# Mutating a minibinder against a cyanobacterial putative restriction endonuclease domain

The binder covers an exposed β-strand of the target, the helices on either side of it and a few nearby loops. The target is a putative restriction endonuclease domain-containing protein from Cyanophyceae. The 92-residue minibinder lays its third strand along the target's strand and rests its first helix on the neighbouring helical surface.

Target sequence: MIQALPKVTTFDEFVEFLPENSGVRYELHNGNIVEMAQPVGDHEESKGFLTVKLSRLIDRLDLPYLIPNQVIVRPEGKDSGYFPDILVVNRANLPNEPRWKKESVLSQGASIPLAIEIVSTNWRDDYHLKFADYEEMGVCEGIQRV

Starting binder: MIDEEEFSEIAALRVRESPRRIIFSVEFGGIKIIIIIRKTEGAEELLEVVLEVLRKYPKRRRREDGKDEDDDEDFEELIKLLEKVLRRFKRQ

This is the structural model for those sequences.
């Protein structure tokens, strides 16, 4: 990627940017495309262990939930797009997600009963912003923002 | 009010609650797991599974000095706090 001038990448531009067959993961952080580091084995082991246990619960309780792999979480109205390590999606809310069918994008907290991020303790600086965005998801449904 | 050293310890066991979400993190073995649960019907089952997984996850896998007890005590306090939160969900 070459940047000739500082610019903010819109969410729509980010979606068009995502490589079809890339081995590299990207996120969009407040208009900046961020290349995600290759995960280490401890990260993948934790993800796998949690995914198996969650899948068993979903199946055992017949919950209308999915654990998809490549869904973009977009905080409403922002130029940010995240790929949580484990994302539990409520199928019952997908009809309310306008960008779900064609782009695999979720913006509503009601679609996401659970998200899990697994990070190295060496990667500290940007998780506060991502954490705040996850906390704010669904806020358009509440009065406390007004 | 929270200094940087105390914040670092709290961040390892931090639980943050908002009107619509519970957010907490667990740190062990150089890995931090951040869990975000929406407060909806069924959240208690999700939290129970997450707690079960956290109890079974081998946090004691690599404390070469044999001092797993401190991690266990902090972990138990986190579990008790989250169980308190879980009881509030049941009254809904």
């Amino acid at each position: 990627m070459i940047q000739a001038l500082p610019k903010v990448t819109t969410f729509d531009e980010f979606v068009e940017f995502l490589p079809e067959n890339s081995g590299v993961r990207y996120e969009l952080h407040n208009g900046n495309i961020v290349e995600m580091a290759q995960p280490v084995g401890d990260h993948e082991e934790s993800k796998g262990f949690l995914t198996v246990k969650l899948s068993r619960l979903i199946d055992r309780l017949d919950l209308p939930y999915l654990i998809p792999n490549q869904v973009i979480v977009r905080p409403e109205g922002k130029d940010s797009g995240y790929f949580p390590d484990i994302l539990v999606v409520n199928r019952a809310n997908l009809p309310n997600e306008p960008r779900w069918k064609k782009e695999s994008v979720l913006s509503q907290g009601a679609s996401i009963p659970l998200a899990i991020e697994i990070v190295s303790t060496n990667w500290r600086d940007d998780y506060h912003l991502k954490f705040a965005d996850y906390e704010e998801m669904g806020v358009c449904e509440g009065i406390q923002r007004v | 009010m929270i200094d940087e050293e105390e914040f670092s310890e709290i961040a390892a066991l931090r639980v943050r609650e908002s009107p619509r979400r519970i957010i907490f993190s667990v740190e062990f073995g150089g890995i931090k797991i951040i869990i975000i649960i929406r407060k909806t019907e069924g959240a208690e089952e999700l939290l129970e599974v997450v707690l079960e997984v956290l109890r079974k996850y081998p946090k004691r896998r690599r404390r070469e000095d044999g001092k797993d007890e401190d991690d266990d005590e902090d972990f138990e306090e986190l579990i008790k706090l989250l169980e308190k939160v879980l009881r509030r969900f049941k009254r809904q």

All structures and binding changes here are computed predictions, not observations. A script picks the mutations, and each variant is compared with the working design, the best one so far. Mutations always refer to the binder.

## 1. K32M/L46A

Binder K32, in the third strand, pairs backbones with target V119 and packs against it. L46, in the first helix, rests on target Y65, P113 and L114.

K32M/L46A leaves predicted binding about unchanged, and the starting design stays. The variant's placement is uncertain, so contacts cannot explain why losing most of the leucine costs so little.

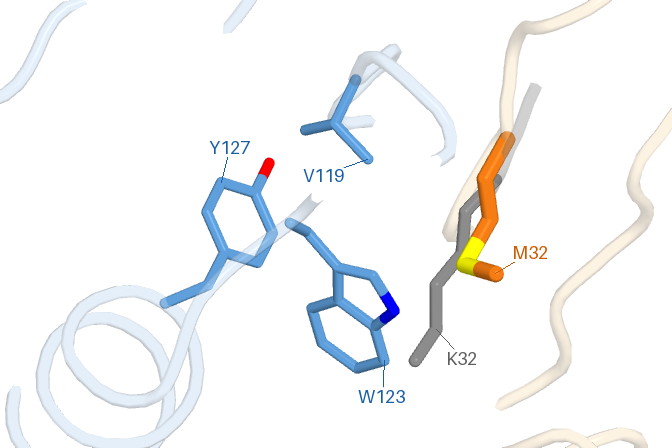
K32M beside target V119, W123 and Y127, with the old side chain gray, the new one orange and target residues blue. Throughout, dashed lines are the polar contacts of just the one model drawn; the text goes by what most predictions agree on, which may be fewer bonds.

## 2. I37T/L46D

Binder I37, in the third strand, grazes target P113 and L114, next to where binder L46 packs.

Under I37T/L46D, predicted affinity goes down, and the pair is dropped. No reliable pose emerges. Both mutations bring polarity to a greasy patch, and burying aspartate's charge is probably costly.

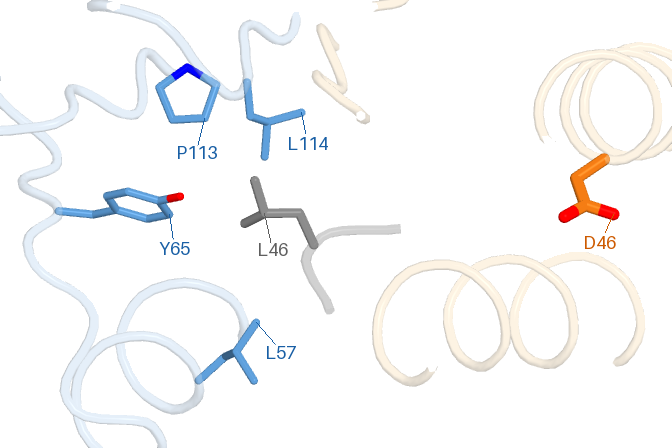
L46D laid onto the earlier pose, with target L57, Y65, P113 and L114.

## 3. I33N/R38H

Binder I33 packs on target L50 and I118. R38, further along the third strand, contacts target G109, A110 and P113, bonds to the P113 backbone and forms a salt bridge with target E141.

The computed result for I33N/R38H is weaker binding, so neither is kept. The complex is poorly defined. Asparagine may suit the nonpolar site badly, or histidine may lack arginine's reach and charge.

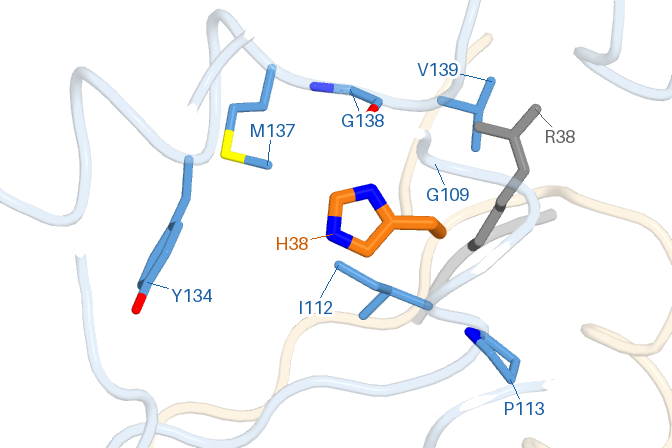
R38H near target G109, I112, P113 and Y134.

## 4. R21H/I23R/K32R/I36F

In the binder's second strand, R21 hydrogen-bonds to the backbone of target G109 and I112, and I23 packs on target F131 and E135. In the third, K32 pairs with target V119, while I36 pairs with target A115 and touches Y134.

Together, these mutations help predicted binding, and the variant becomes the working design. F36 keeps the backbone pairing and spreads over target F131, Y134 and E135. R23 still packs on target F131 and adds a salt bridge to E135. R32 keeps the lysine's contacts, while H21 gives up its hydrogen bonds. Fuller coverage of this target helix plausibly explains the gain, though no single mutation can be credited.

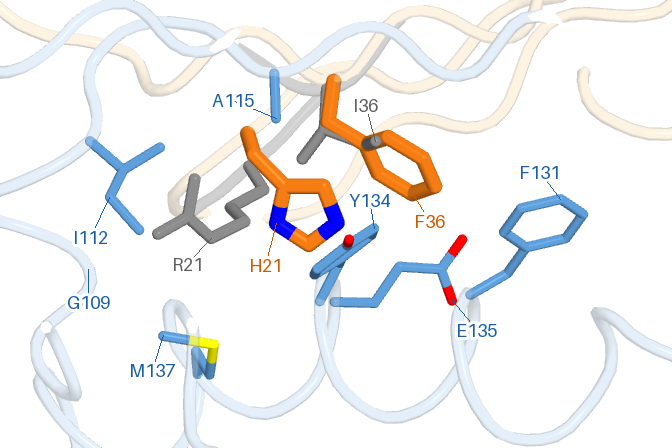
I36F and R21H, with target G109, I112, A115, F131, Y134 and E135.

## 5. R16G/T40I

Binder R16, in the first strand, packs on target E135 and forms a salt bridge with it. T40, in a loop, lightly touches target Y65 and P113.

R16G/T40I weakens predicted binding and is discarded. The pose is unreliable, but glycine cannot make the salt bridge and may also loosen the binder's sheet.

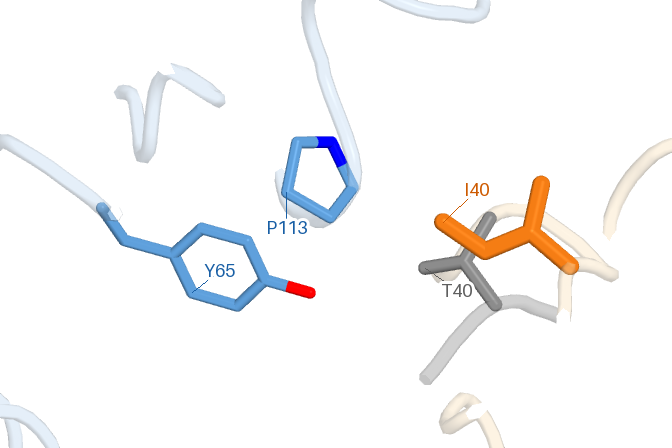
T40I beside target Y65 and P113.

## 6. I37V/V49A

Binder I37 now packs on target L114. V49, in the first helix, sits against target K53, L54 and L57.

Under I37V/V49A, expected affinity falls, and the working design stands. There is no trustworthy pose to inspect. Both side chains shrink, which probably leaves hydrophobic space unfilled.

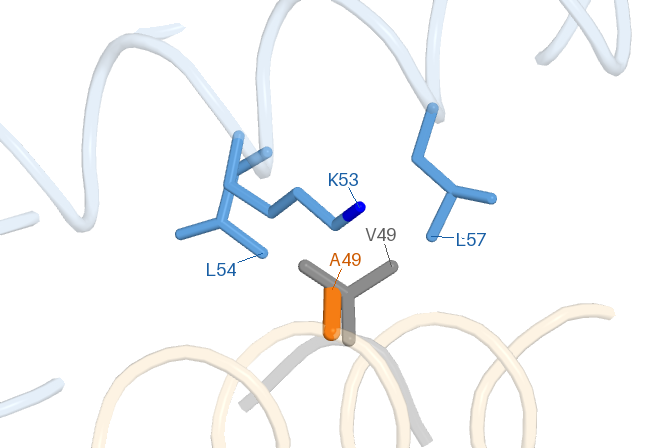
V49A facing target K53, L54 and L57.

## 7. K56A/Y57R

In the binder's first helix, K56 lies near the like charge of target K53. Y57 hydrogen-bonds to target S46 and packs on S46 and F49.

Computed binding for K56A/Y57R is essentially unaltered, and the pair is not adopted. A56 makes no steady contact, and R57 keeps the hydrogen bond without the packing. Relief of repulsion may offset that loss, or neither position may matter much.

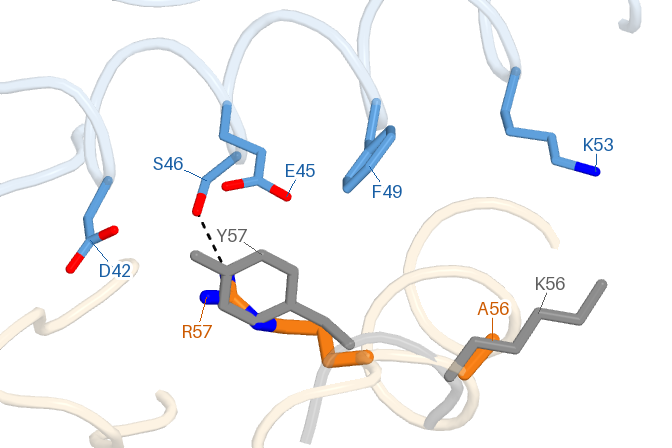
Y57R and K56A near target D42, S46, F49 and K53.

## 8. I31Q/I34S

Both sit in the binder's third strand. I31 packs on target D42, while I34 pairs backbones with target E117 and packs on E117, V119 and F131.

This pair improves predicted binding and is carried forward. Q31 hydrogen-bonds to target S46 and the D42 backbone, and packs on I118. S34 retains the strand pairing and the contact with target F131. The amide may suit its polar surroundings, or the small serine may let the strands settle together.

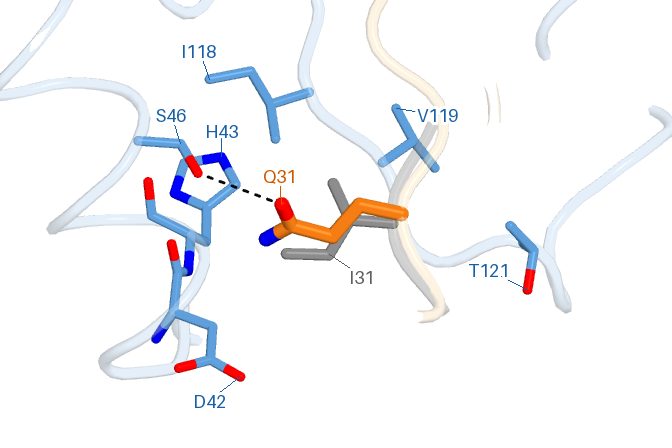
I31Q among target D42, H43, S46 and I118.

## 9. V50E/R88E

Binder V50, in the first helix, brushes target L54, L114 and I116. R88, in the second helix, has no steady target contact.

V50E/R88E greatly weakens predicted binding and is rejected. The model cannot place it with confidence. V50E is the likelier cause, since it points a carboxylate into a hydrophobic cluster.

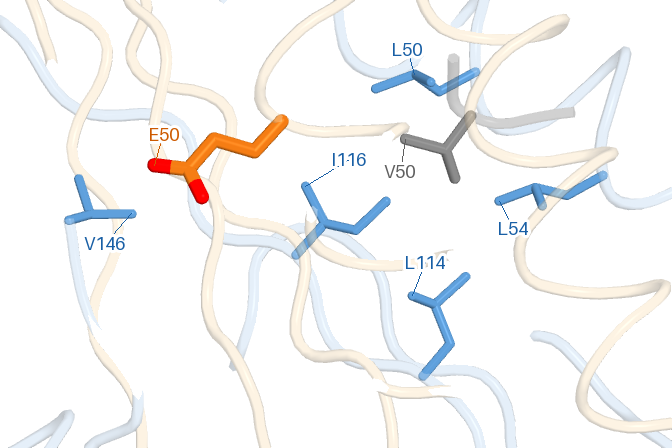
V50E laid onto the earlier pose, with target L50, L54, L114 and I116.

## 10. Q31L/R32Q

Binder Q31 hydrogen-bonds to target D42 and S46 and packs on I118. R32 pairs backbones with target V119.

Under Q31L/R32Q, predicted affinity holds steady, as does the working design. L31 packs on target D42, and Q32 keeps the pairing while touching target R124, which also gains a salt bridge from binder E27. The hydrogen bonds of Q31 therefore seem replaceable.

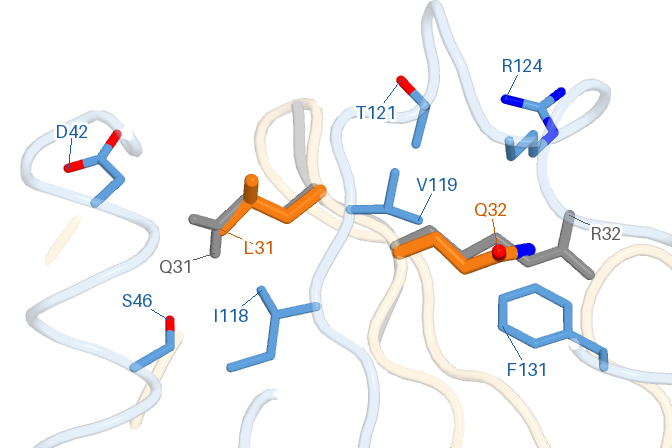
Q31L and R32Q near target D42, S46, V119 and R124.

## 11. R23L/R32K/I35L/F36L

Binder R23 engages target F131 and E135. Along the third strand, R32 pairs with target V119, I35 packs on target I116, and F36 covers target A115, Y134 and E135.

The calculation gives much weaker binding, and all four are dropped. No dependable pose results. Losing both a salt bridge and an aromatic ring against the same target helix is a plausible cause, although I35L could contribute.

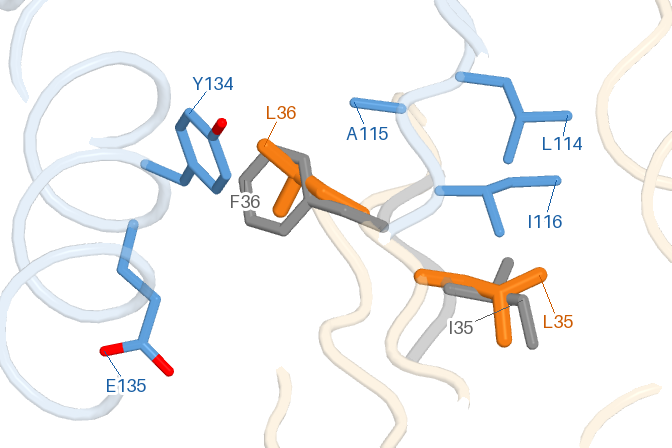
F36L and I35L, with target A115, I116, Y134 and E135.

## 12. R14M/E27Q

Binder R14, in the first strand, has no steady target contact. E27, in the second, packs on target T121.

These mutations hurt predicted binding badly and are not kept. The pose is uncertain, and the old contacts do not explain so large a loss.

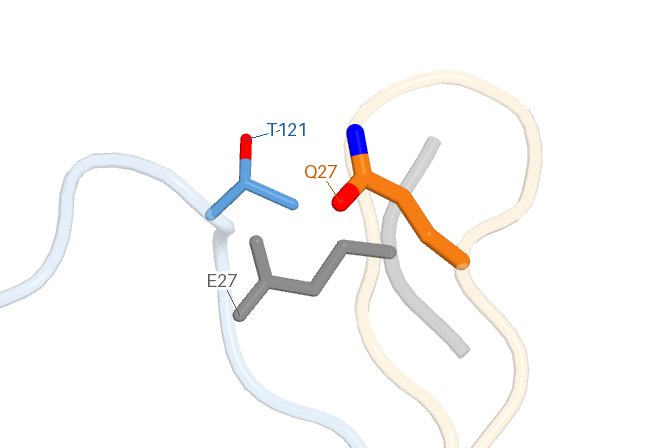
E27Q beside target T121.

## 13. L13F/R20Q/S34Y/T40V

Binder L13, in the first strand, makes no lasting target contact, and loop residue R20 hydrogen-bonds to the target G138 backbone. S34 meets target E117 and F131, and T40 grazes target Y65.

The combination weakens predicted binding and is set aside. F13 stays out of contact, Q20 loses the hydrogen bond and V40 touches the target only lightly. Y34 adds packing on target V119, but the binder shifts, and its R16 and F36 lose their hold on target E135. The tyrosine's bulk may force that shift.

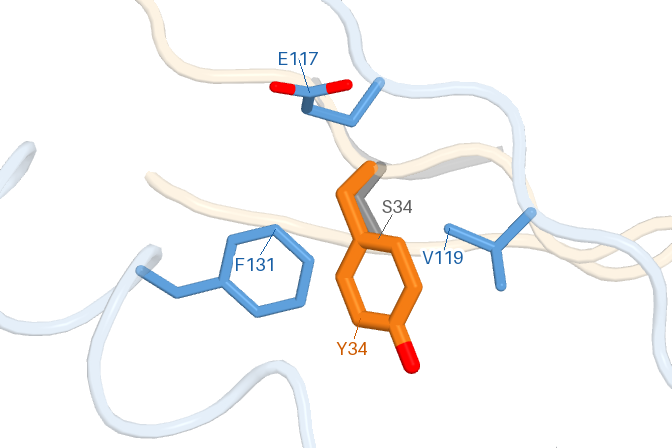
S34Y with target E117, V119 and F131.

## 14. R14V/H21T/I33K/E45Y

Binder R14 is clear of the target, H21 packs on target G138 and I33 on target I118. Binder E45, in the first helix, lies against target L57 and L61.

Under these mutations, predicted affinity drops sharply, and none is retained. The variant has no well-defined pose. Lysine on a nonpolar part of the target strand is one suspect. Both variants that replace binder R14 also fare very poorly, so it may matter indirectly.

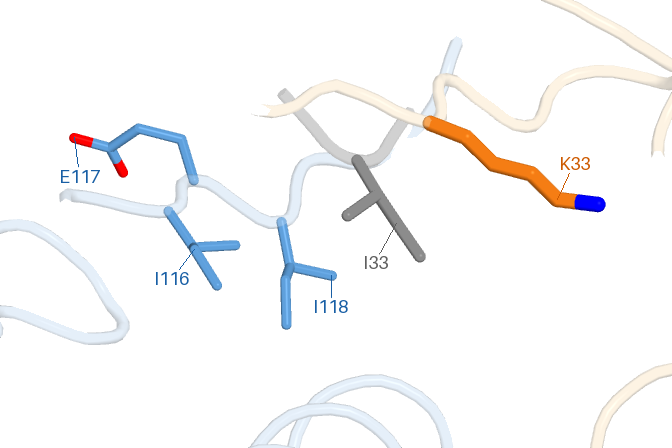
I33K laid onto the earlier pose, with target I116, E117 and I118.

## 15. S34I/E45Q

Binder S34 pairs with target E117 and touches F131, while binder E45 packs on target L57 and L61.

Computed binding is weaker for S34I/E45Q, so the working design stays. Restoring I34 adds no contacts, the pose shifts, and binder Q45 and L46 both lose target L57. Together with variants 8 and 13, this suggests that position 34 prefers a small residue, though it never changes alone.

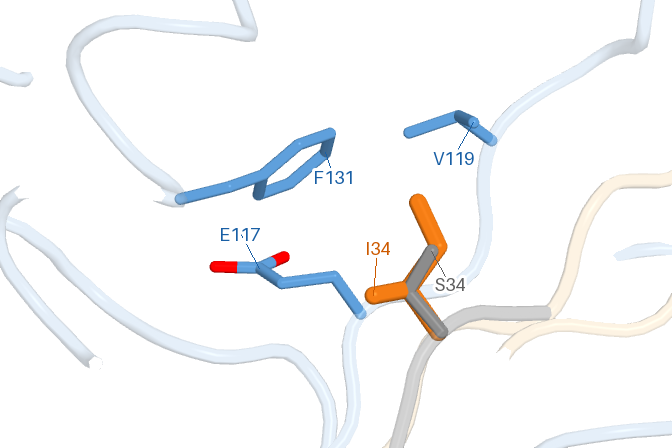
S34I with target E117, V119 and F131.

## 16. I37L/L46M

Binder I37 packs on target L114, and binder L46 on target L57 and Y65.

This pair helps predicted binding greatly, giving a new working design. L37 stays on target L114, while M46 reaches target L54, L57, Y65, P113 and L114. Flexible, unbranched methionine probably fits the hollow between the target's helix and strand better, and leucine at 37 may help accommodate it.

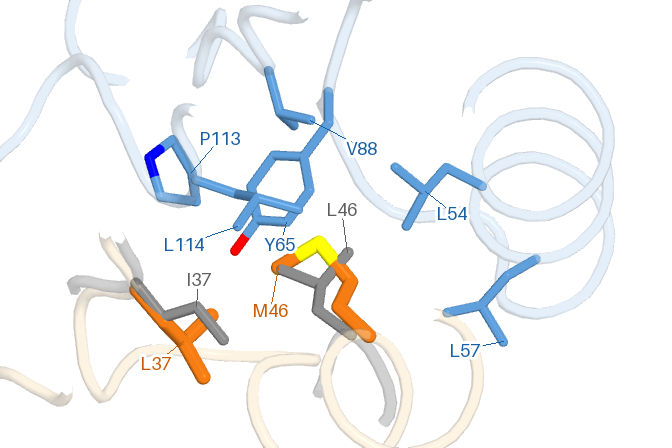
L46M and I37L among target L54, L57, Y65, P113 and L114.

## 17. I33T/I35V

In the binder's third strand, I33 packs on target I118 and I35 on target I116.

I33T/I35V strengthens predicted binding, and both are kept. V35 still packs on target I116, whereas T33 only skims target I116, E117 and I118. Binder Q31 loses its hydrogen bonds and settles on target I118. The contacts do not readily explain the gain. Smaller β-branched residues may ease crowding while still favoring a strand, a shape that the asparagine and lysine tried at 33 lack.

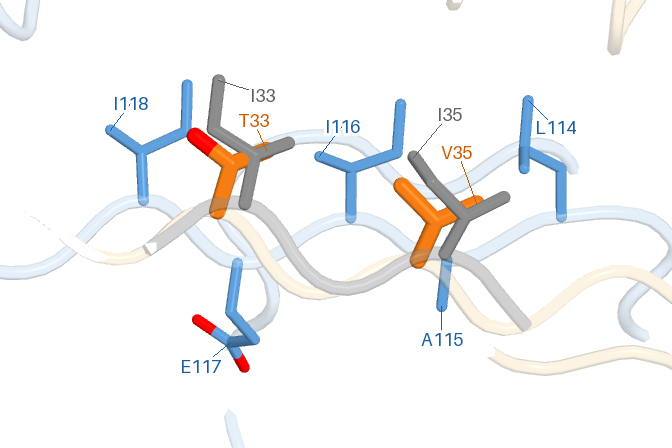
I35V and I33T along target L114 to I118.

## 18. K56R/Y57R

Binder K56 now has no steady target contact. Y57 packs on target D42 and S46 and hydrogen-bonds to the D42 backbone.

Under K56R/Y57R, expected affinity barely moves, and the pair is not adopted. R56 approaches the like charge of target K53, and R57 makes no lasting contact. As in variant 7, the tyrosine appears dispensable.

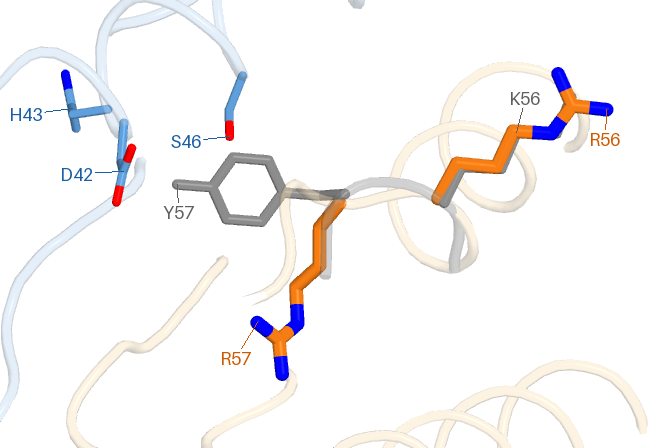
Y57R and K56R, with target D42, H43 and S46.

## 19. D65K/R88E

Binder D65 and R88, in the first and second helices, have no steady contact with the target.

Computed binding is about the same, and the working design remains. Neither new residue engages the target, though the pose shifts and binder R23 loses target F131 and E135. Tolerance of R88E here supports V50E as the cause of the loss in variant 9.

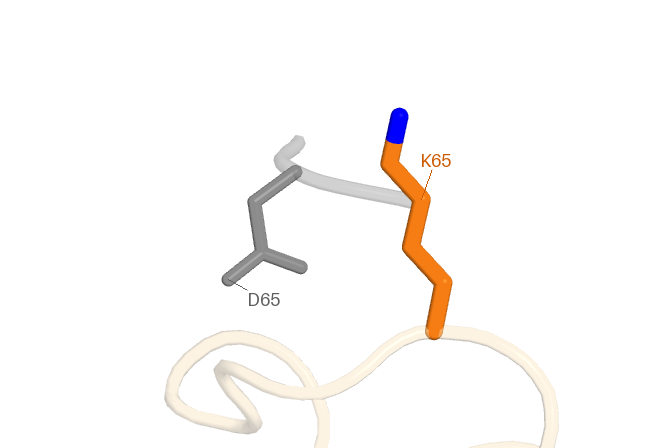
D65K with the old binder laid onto the new pose and no target residue close enough to draw.

## The final design

The best design is variant 17, which carries R21H/I23R/I31Q/K32R/I33T/I34S/I35V/I36F/I37L/L46M. It is predicted to bind far better than the start, with a confidently modelled interface.

Final binder: MIDEEEFSEIAALRVRESPRHIRFSVEFGGQRTSVFLRKTEGAEEMLEVVLEVLRKYPKRRRREDGKDEDDDEDFEELIKLLEKVLRRFKRQ

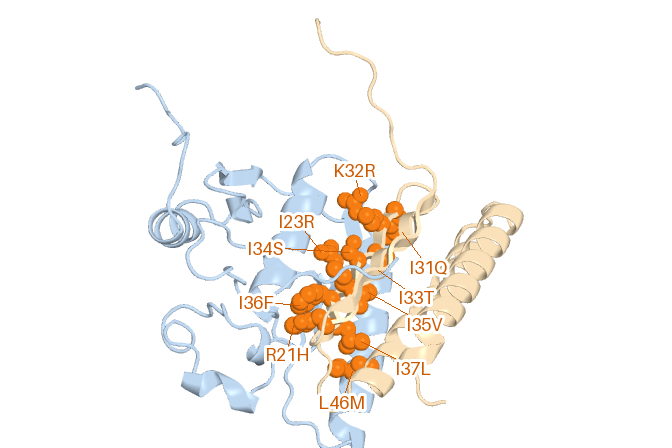
The final complex, with the target pale blue, the binder pale orange and side chains that differ from the start as orange spheres.

## What this target wants

The predictions favor a binder strand whose backbone, at positions 30, 32, 34, 36 and 38, pairs with target T121, V119, E117, A115 and P113. Compact side chains suit its middle: threonine at 33, serine at 34 and valine at 35.

On one side, the hydrophobic surface around target L54, L57, Y65 and L114 favors methionine at binder 46, leucine at 37 and valines at 49 and 50. On the other, target F131, Y134 and E135 favor an aromatic ring at binder 36 and arginines at 16 and 23. Binder positions 31, 32, 56 and 57 appear more tolerant.

The predictions argue against charges at binder 33, 46 or 50, bulk at 34, and shrinking 37 and 49 together. Variants replacing binder R14, E27, R38, T40 or E45 also fare worse. Every variant combines mutations, so these preferences for individual positions remain inferences.